The target was thioredoxin from an unclassified Hydrogenobaculum, a member of a family of small redox proteins that reduce disulfide bonds in other proteins. The binder was a nanobody, a single antibody domain that contacts its target mostly through three loops, CDR1 to CDR3.

Target sequence: MFKDMIEVTDKDIYQKVMASDTPAILIVTSPDNPRNQEFYEAIAKYIKLYGDKIGFYYLDTTKNDSQQDFGLWAEPSILCFAETMEMDRYENPPTDEQLQASINRMLRIK

Starting nanobody sequence: QVQLQESGGGLVQPGGSLRLSCAASGFTSDPLIMGWFRQAPGKEREFVAASSRRQLFRNYADSVKGRFTISTDNAKNTVYLQMNSLNSGDTAVYYCAAAIRFFFGSPDPEKYDYWGQGTQVTVSS

Predicted complex (target, then binder):
Amino acid sequence: MFKDMIEVTDKDIYQKVMASDTPAILIVTSPDNPRNQEFYEAIAKYIKLYGDKIGFYYLDTTKNDSQQDFGLWAEPSILCFAETMEMDRYENPPTDEQLQASINRMLRIK
Amino acid sequence: QVQLQESGGGLVQPGGSLRLSCAASGFTSDPLIMGWFRQAPGKEREFVAASSRRQLFRNYADSVKGRFTISTDNAKNTVYLQMNSLNSGDTAVYYCAAAIRFFFGSPDPEKYDYWGQGTQVTVSS
Repeated sequence: MFKDMIEVTDKDIYQKVMASDTPAILIVTSPDNPRNQEFYEAIAKYIKLYGDKIGFYYLDTTKNDSQQDFGLWAEPSILCFAETMEMDRYENPPTDEQLQASINRMLRIK
Repeated sequence: QVQLQESGGGLVQPGGSLRLSCAASGFTSDPLIMGWFRQAPGKEREFVAASSRRQLFRNYADSVKGRFTISTDNAKNTVYLQMNSLNSGDTAVYYCAAAIRFFFGSPDPEKYDYWGQGTQVTVSS
């Protein structure tokens, strides 16, 4: 679905996304969603900039159930995690300013 | 107005069982995490258990693992705590807590947005 992101599933999402010492950005979507490209384009440069400090993951809603507990109103959605907690969520593509602010909070950069 | 109402506390003998309930009302959006904390006299409030709405993510304090079970009834926005094999160390006021942001079962009380008034559980011989 996204070549430079890591797929997570119900079996490993806890260890990779939520229990990790590394902050994470997670896209929650399905393969055929027409908005996938615009959500990916909103984060693509940040994968290159922060890929060694932040885990970038996707969860396929056609194969998994974990997303049912996230309280999402839209698909695709982006969730940002640090310290086991959701720091931000985006149910529309974030702007560069919004995503940079989220990343600063996730990495504790002031 | 948001309210969390606990019930089911009381006096029980060692080795006994109790079931606590916490009903949530007044939320604009349903809470994503509900859980239980407890506080004994002269001690800090401690985490007991938390669950996500469909129980896909549940967490327990080490001191209660295997004895306590958290569960949810989403139609009633209610969380339950089944407490088995109770001992004197379980005597405390038990507080329901709820969060409107998602997280996996944190012991940190500051991550919870709303709190009940508490229900007393007393284990005595």

Residues were numbered sequentially along each chain as shown, not by an antibody scheme. Nothing was measured in a lab: the structures were computed, and each effect was called from a structure prediction model's own scoring of the interface.

In the starting model, CDR2 lay along a target helix. The binder's Phe57 packed among the target's Ile13, Ser66, Asp69 and Phe70, while Ser52, Arg54 and Leu56 gathered around Gln68 and Asp69. CDR3 ran beside a target strand. There, the binder's Phe102 packed on Met18, Asp69, Phe70 and Phe81, with backbone hydrogen bonds to Glu86, and Phe104 packed on Tyr14 and Met18. Lys111 reached Glu83 and Thr84, and Leu32 in CDR1 covered Phe70 and Gly71.

Each variant was compared with the baseline, meaning the best design so far. A variant that improved on it became the next baseline.

## Variant 1: positions 32 and 111

The predicted outcome of changing leucine 32 to valine and lysine 111 to arginine was a large loss of binding to the target, so the starting design stayed the baseline. Leu32 had packed on the target's Phe70 and Gly71. Lys111 had hydrogen-bonded to Thr84 and the backbone of Glu83, and packed on Met85. The model could not place the variant reliably, so its new contacts are unknown. Valine is smaller than leucine and may have covered Phe70 less well, but the two changes were not separated.

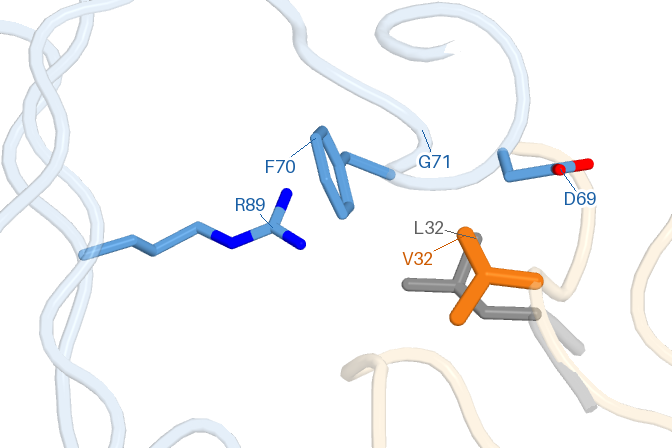
Close-up of leucine 32 to valine, with the old side chain in gray, the new one in orange and the target's Asp69, Phe70, Gly71 and Arg89 in blue. Each close-up shows one of several predicted models, with close polar atoms joined by dashes; the discussion ignores those that don't recur across predictions.

## Variant 2: positions 32, 56 and 104

For binding to the target, leucine 32 to valine, leucine 56 to arginine and phenylalanine 104 to tyrosine were together predicted to be very harmful. The baseline did not move. Leu56 had packed on the target's Ser66 and Asp69, and Phe104 on Tyr14 and Met18; both also made backbone hydrogen bonds, to Asp69 and Thr84 respectively. No trustworthy arrangement came back for the variant. The smaller valine beside Phe70 may again have contributed, though the test could not assign blame.

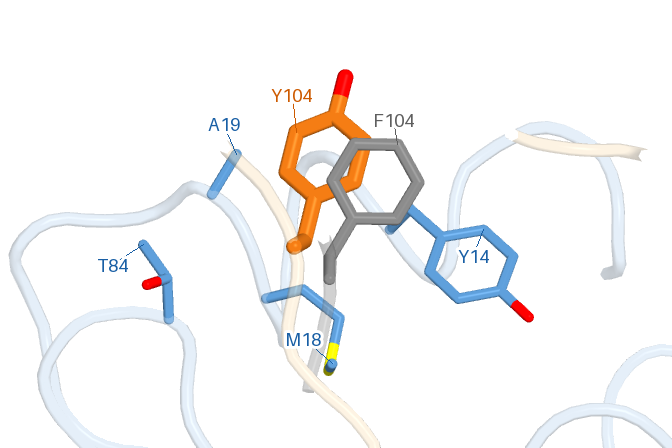
Close-up of phenylalanine 104 to tyrosine, with the target's Tyr14, Met18, Ala19 and Thr84.

## Variant 3: positions 54, 57 and 111

The combined arginine 54 to tryptophan, phenylalanine 57 to serine and lysine 111 to glutamine mutation was predicted to compromise affinity for the target severely, and it was not kept. Arg54 had hydrogen-bonded to the target's Gln68, and Phe57 had packed on Ile13, Ser66, Asp69 and Phe70. The variant's own contacts could not be modelled with confidence. A likely factor is that serine, small and polar, could not replace the phenylalanine ring beside Ile13 and Phe70.

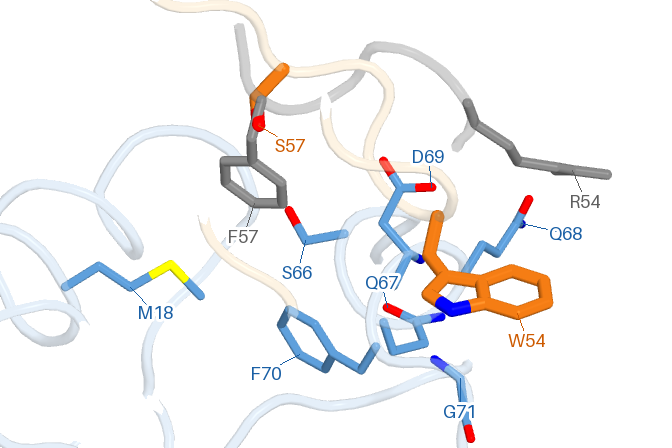
Phenylalanine 57 to serine and arginine 54 to tryptophan, laid onto the earlier design's pose, with the target's Met18, Ser66, Gln67, Gln68, Asp69, Phe70 and Gly71.

## Variant 4: positions 100, 103 and 105

Think of isoleucine 100 to threonine, phenylalanine 103 to leucine and glycine 105 to aspartate as a predicted upgrade to binding. This variant became the new baseline. Leu103 kept the packing on the target's Met85 that Phe103 had made. Asp105 packed on Met18 and formed a backbone hydrogen bond to Thr84, where Gly105 had made no steady contact. Position 100 touched nothing before or after. Elsewhere, the side chain of the binder's Arg101 gained a hydrogen bond to the backbone of Met87 but lost its packing on Met85. The contacts added by Asp105 may have helped, though no single change was isolated.

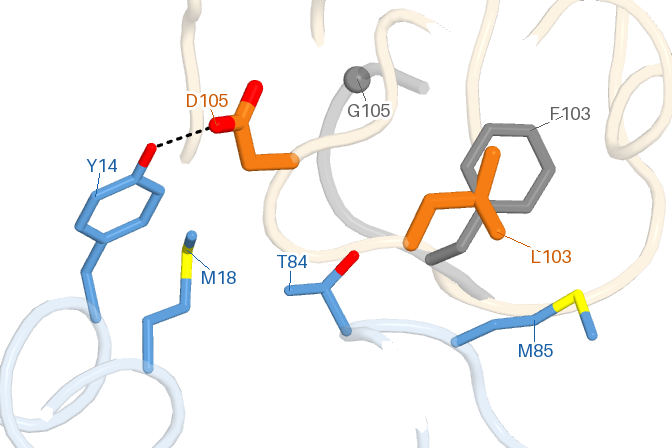
Close-up of phenylalanine 103 to leucine and glycine 105 to aspartate, with the target's Tyr14, Met18, Thr84 and Met85.

## Variant 5: positions 32 and 56

Binding outlook for leucine 32 to valine with leucine 56 to arginine: likely strongly negative. The baseline from variant 4 was retained. Leu32 had packed on the target's Phe70, and Leu56 on Asp65, Ser66 and Asp69. The model gave no dependable pose for the replacements. This was the pair from variant 2 without the change at position 104, so that change was not needed for a large predicted loss. Valine's smaller size remained a plausible contributor, but the pair was never split.

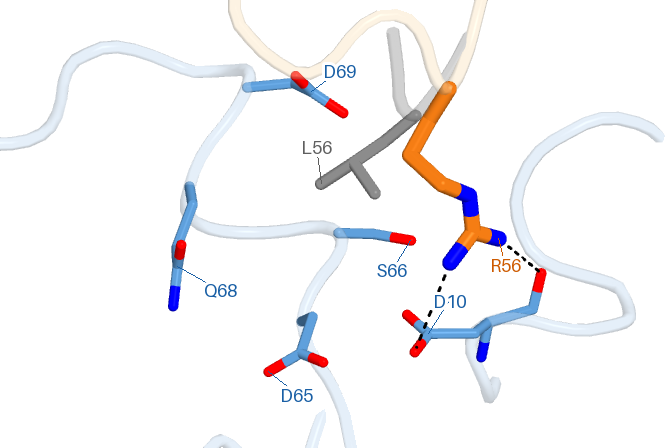
Close-up of leucine 56 to arginine, with the target's Asp10, Asp65, Ser66, Gln68 and Asp69.

## Variant 6: positions 54, 57 and 111

The predicted outcome of arginine 54 to isoleucine, phenylalanine 57 to tyrosine and lysine 111 to arginine was a large loss of binding to the target, and the baseline stood. Ile54 kept the backbone hydrogen bond to the target's Asp69 but lost the side-chain one to Gln68. Tyr57 packed only on Tyr14, giving up Ile13, Ser66, Asp69 and Phe70. Arg111 still bonded to the backbone of Glu83 and added Thr84, but no longer packed on Met85. Tyrosine's extra polar group may have suited the ground around Ile13 and Phe70 poorly, though three changes were made together.

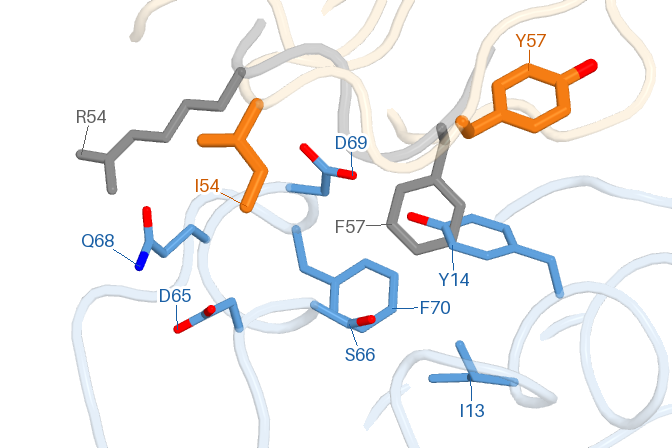
Close-up of phenylalanine 57 to tyrosine and arginine 54 to isoleucine, with the target's Ile13, Tyr14, Asp65, Ser66, Gln68, Asp69 and Phe70.

## Variant 7: positions 102, 104 and 111

For binding to the target, phenylalanine 102 to leucine, phenylalanine 104 to glutamine and lysine 111 to phenylalanine were predicted to be very harmful as a set. They were dropped. Phe102 had packed on the target's Asp69, Phe70 and Phe81, and Phe104 on a broad patch including Ile13, Tyr14, Val17 and Phe81. Where the new side chains would sit was unclear. Glutamine is polar and has no ring, which probably fitted that largely hydrophobic patch badly.

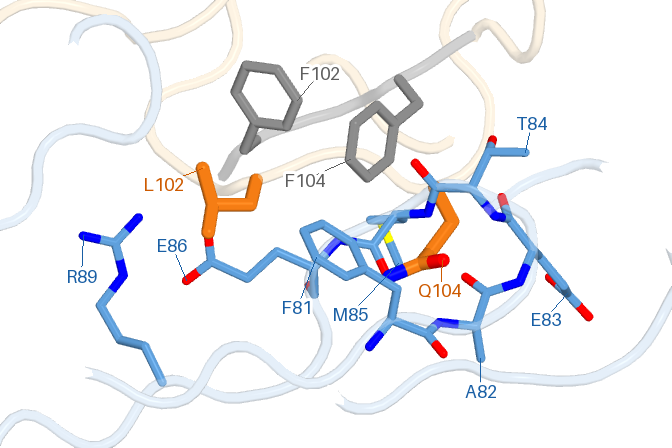
Phenylalanine 102 to leucine and phenylalanine 104 to glutamine, laid onto the earlier design's pose, with the target's Phe81, Ala82, Glu83, Thr84, Met85, Glu86 and Arg89.

## Variant 8: positions 52, 57 and 102

The combined serine 52 to lysine, phenylalanine 57 to aspartate and phenylalanine 102 to serine mutation was predicted to compromise affinity for the target severely. The baseline was unchanged. Ser52 had hydrogen-bonded to the target's Asp69, while Phe57 and Phe102 both packed against Asp69 and Phe70. The variant's interface was too uncertain to read. Aspartate 57 would have brought a negative charge close to the target's own Asp69, a plausible part of the loss.

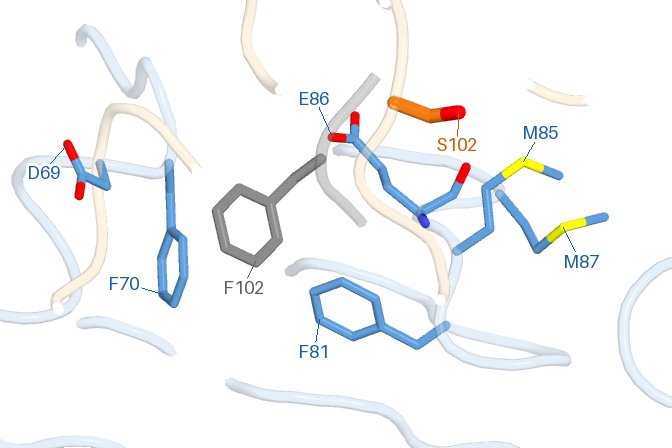
Phenylalanine 102 to serine, laid onto the earlier design's pose, with the target's Asp69, Phe70, Phe81, Met85, Glu86 and Met87.

## Variant 9: positions 59, 101 and 106

Think of asparagine 59 to leucine, arginine 101 to phenylalanine and serine 106 to threonine as a large predicted downgrade to binding. The baseline held. The side chain of Arg101 had hydrogen-bonded to the backbone of the target's Glu86 and Met87. Asn59 had only grazed Tyr14, and Ser106 had no steady contact. No reliable pose showed what followed. Phenylalanine's side chain cannot form the hydrogen bonds that arginine's did, which may explain some of the drop.

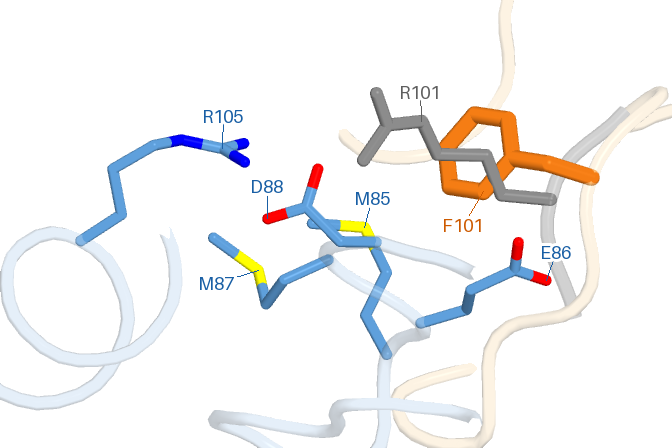
Arginine 101 to phenylalanine, laid onto the earlier design's pose, with the target's Met85, Glu86, Met87, Asp88 and Arg105.

## Variant 10: positions 101, 102 and 103

Binding outlook for arginine 101 to lysine, phenylalanine 102 to tyrosine and leucine 103 to arginine: likely strongly negative. None of the three was carried forward. They replaced Arg101's bonds to the target's strand backbone, Phe102's packing on Asp69, Phe70 and Phe81, and Leu103's packing on Met85. The model was unsure of the new arrangement. Tyrosine 102 kept a ring but put a polar group near Phe70 and Phe81, which may have been unfavorable; the separate effects are unknown.

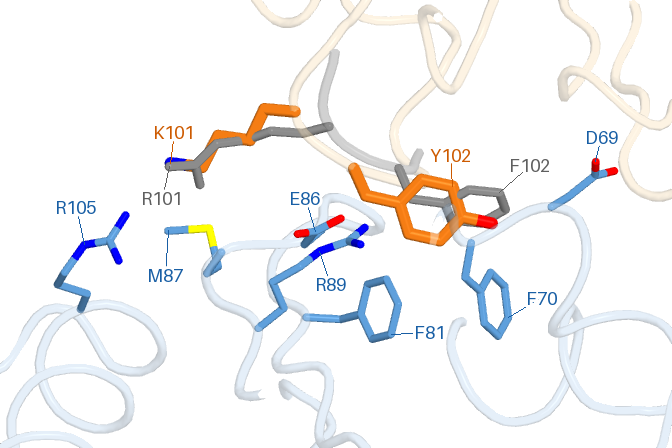
Phenylalanine 102 to tyrosine and arginine 101 to lysine, laid onto the earlier design's pose, with the target's Asp69, Phe70, Phe81, Glu86, Met87, Arg89 and Arg105.

## Variant 11: positions 54 and 56

The predicted outcome of arginine 54 to tyrosine and leucine 56 to arginine was a gain in binding to the target, and the variant became the baseline. Tyr54 kept the packing on the target's Gln68 and Asp69 and the backbone hydrogen bond to Asp69, losing only the side-chain bond to Gln68. Arg56 hydrogen-bonded to Gln68 and to the backbone of Asp65, and packed on Asp65 and Asp69. It gave up Leu56's packing on Ser66 and backbone bond to Asp69. A positive charge near two aspartates is a sensible match. Arginine 56 had also appeared in variants 2 and 5, each time alongside valine 32.

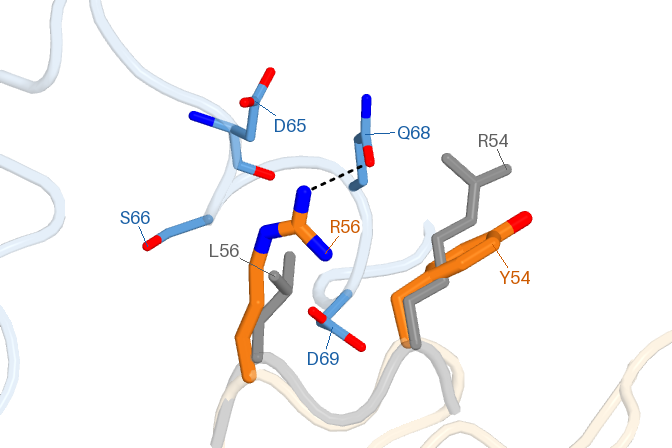
Close-up of leucine 56 to arginine and arginine 54 to tyrosine, with the target's Asp65, Ser66, Gln68 and Asp69.

## Variant 12: positions 32 and 102

For binding to the target, leucine 32 to proline and phenylalanine 102 to leucine were together predicted to be harmful, by a plain margin rather than a large one. The baseline from variant 11 stayed. Pro32 made only marginal contact with the target's Phe70 and its neighbors. Leu102 kept its backbone bonds to Glu86 and its packing on Phe70 and Phe81, but lost Asp69. The binder's Phe57 also shifted, losing Ile13 and Ser66 while gaining Tyr14. Leucine's smaller, ringless side chain may have filled the site less fully.

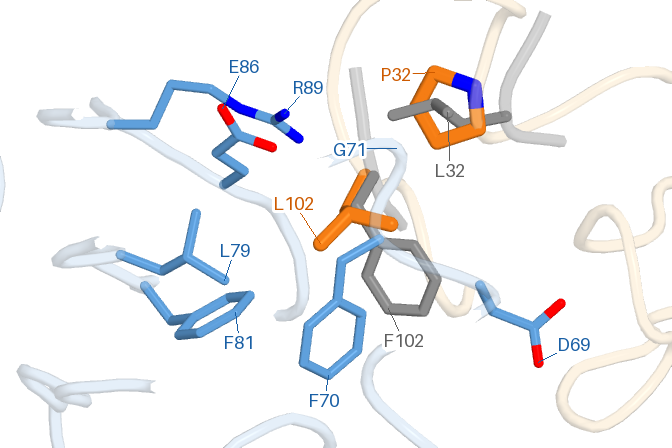
Close-up of phenylalanine 102 to leucine and leucine 32 to proline, with the target's Asp69, Phe70, Gly71, Leu79, Phe81, Glu86 and Arg89.

## Variant 13: positions 30, 104 and 108

The combined aspartate 30 to serine, phenylalanine 104 to tyrosine and aspartate 108 to proline mutation was predicted to boost affinity for the target, and it set a new baseline. Tyr104 gained a side-chain hydrogen bond to the backbone of the target's Ala82 and packed on Met18, Phe81, Thr84 and Met85, leaving Ile13, Tyr14 and Val17. Position 30 touched nothing in either model, and Pro108 only brushed Thr84. Nearby, the binder's Asn59 gained a hydrogen bond to Tyr14. Tyrosine offers a polar group that phenylalanine lacks, a likely but unisolated source of the gain.

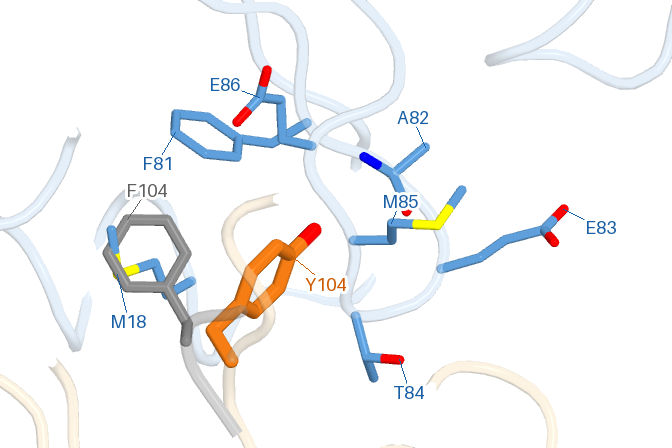
Close-up of phenylalanine 104 to tyrosine, with the target's Met18, Phe81, Ala82, Glu83, Thr84, Met85 and Glu86.

## Variant 14: positions 31 and 111

Think of proline 31 to leucine and lysine 111 to arginine as a predicted upgrade to binding; the pair was carried forward as the baseline. Lys111 had by now only skimmed the target's Glu83, Thr84 and Met85. Arg111 formed a salt bridge with Glu83, hydrogen-bonded to its backbone and packed on Met85. Position 31 had no steady contact before or after. The opposite charges of Arg111 and Glu83 offer a reasonable explanation. The same arginine had been part of variants 1 and 6, so its effect may depend on its companions.

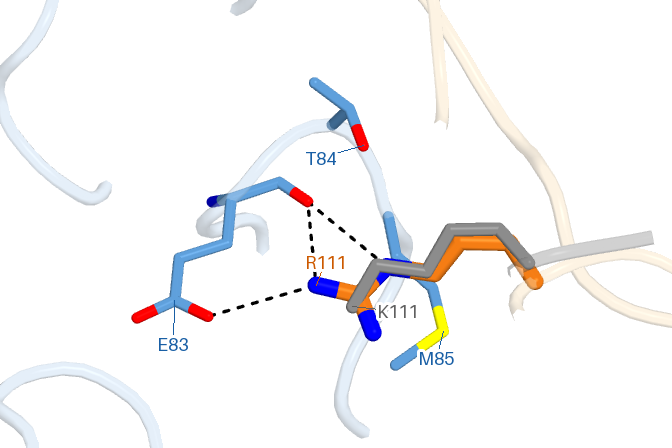
Close-up of lysine 111 to arginine, with the target's Glu83, Thr84 and Met85.

## Variant 15: positions 56 and 57

Binding outlook for arginine 56 to isoleucine with phenylalanine 57 to tyrosine: likely strongly negative. The baseline was kept. Ile56 still packed on the target's Asp65, Ser66 and Asp69, but lost Arg56's salt bridge with Asp69 and its hydrogen bonds to Gln68 and the backbone of Asp65. Tyr57 again touched only Tyr14, as in variant 6. The binder's Asn59 also lost its contact with Tyr14. Losing a positive charge beside the aspartates probably hurt, but Tyr57 may have mattered as much.

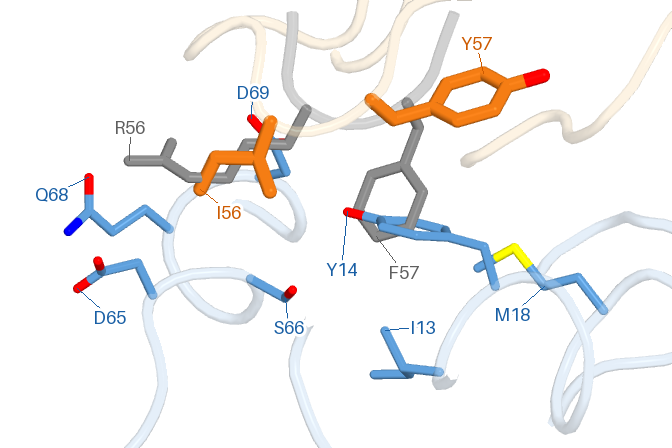
Close-up of arginine 56 to isoleucine and phenylalanine 57 to tyrosine, with the target's Ile13, Tyr14, Met18, Asp65, Ser66, Gln68 and Asp69.

## Variant 16: positions 54 and 101

The predicted outcome of tyrosine 54 to asparagine and arginine 101 to histidine was a large loss of binding to the target, leaving the baseline in place. Tyr54 had packed on the target's Gln68 and Asp69. Arg101 had packed on Met85 and hydrogen-bonded to the backbone of Met87. The replacements could not be positioned with any certainty. Asparagine is smaller and has no ring to lay against Gln68, a possible cause that the paired change at 101 leaves unproven.

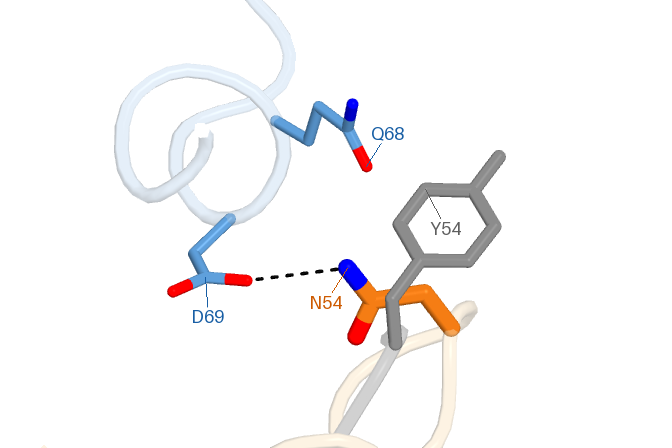
Close-up of tyrosine 54 to asparagine, with the target's Gln68 and Asp69.

## Variant 17: positions 102, 104 and 107

For binding to the target, phenylalanine 102 to isoleucine, tyrosine 104 to arginine and proline 107 to asparagine were predicted to be very harmful together, and they were not adopted. Phe102 had packed on the target's Met18, Asp69 and Phe70. Tyr104 had packed on Met18, Phe81, Thr84 and Met85 and bonded to the backbone of Ala82. Pro107 had barely met Thr84. No firm pose emerged. Arginine 104 would have put a charge in place of a ring near Met18 and Phe81, which may have been costly.

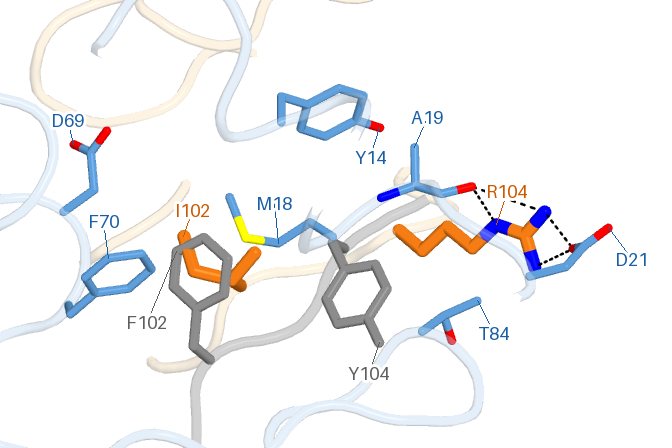
Close-up of tyrosine 104 to arginine and phenylalanine 102 to isoleucine, with the target's Tyr14, Met18, Ala19, Asp21, Asp69, Phe70 and Thr84.

## The final design and what this target wants

The best design overall was variant 14, predicted to be far better than the start, with a confidently modelled interface.

Final nanobody sequence: QVQLQESGGGLVQPGGSLRLSCAASGFTSSLLIMGWFRQAPGKEREFVAASSRYQRFRNYADSVKGRFTISTDNAKNTVYLQMNSLNSGDTAVYYCAAATRFLYDSPPPERYDYWGQGTQVTVSS

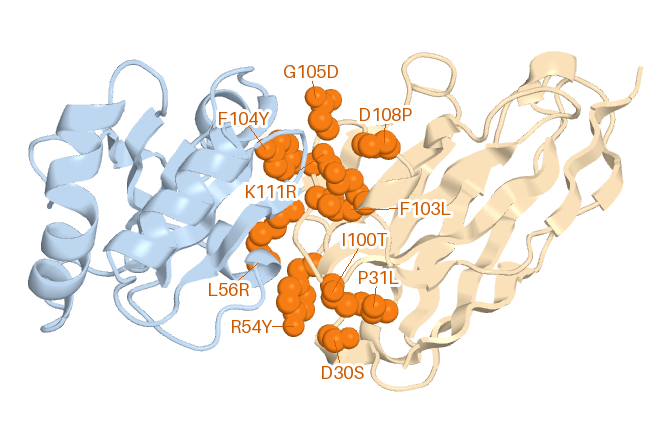
The whole final complex, with the target in pale blue, the binder in pale orange and the side chains that differ from the start as orange spheres.

The predictions favor a binder that covers the hydrophobic ground around the target's Met18, Phe70 and Phe81 with aromatic side chains. Phenylalanine fared best at binder positions 57 and 102: every replacement tried there, including tyrosine, came in a losing variant, though always with other changes. Position 104 also seems to want a ring. Tyrosine was part of a gain there, with a hydrogen bond to the backbone of Ala82, whereas glutamine and arginine appeared only in losses.

Around the target's Asp65, Gln68 and Asp69, the predictions favor arginine at 56 and tyrosine at 54, which arrived together. Along the strand, arginine at 101 is the safest choice, since phenylalanine, lysine and histidine all appeared in large losses. Leucine at 103 suits Met85. A positive charge at 111 suits Glu83: arginine served best in the final setting, while glutamine and phenylalanine appeared only in losses. In CDR1, leucine at 32 is worth keeping over Phe70, as valine and proline never featured in a gain.

What to avoid, on these predictions, is shrinking the aromatic residues, putting polar or charged groups at 57 or 102, or giving up the positive charges that face the target's acidic residues. Because nearly every lesson comes from changes made together, each is best treated as a lead to test one position at a time.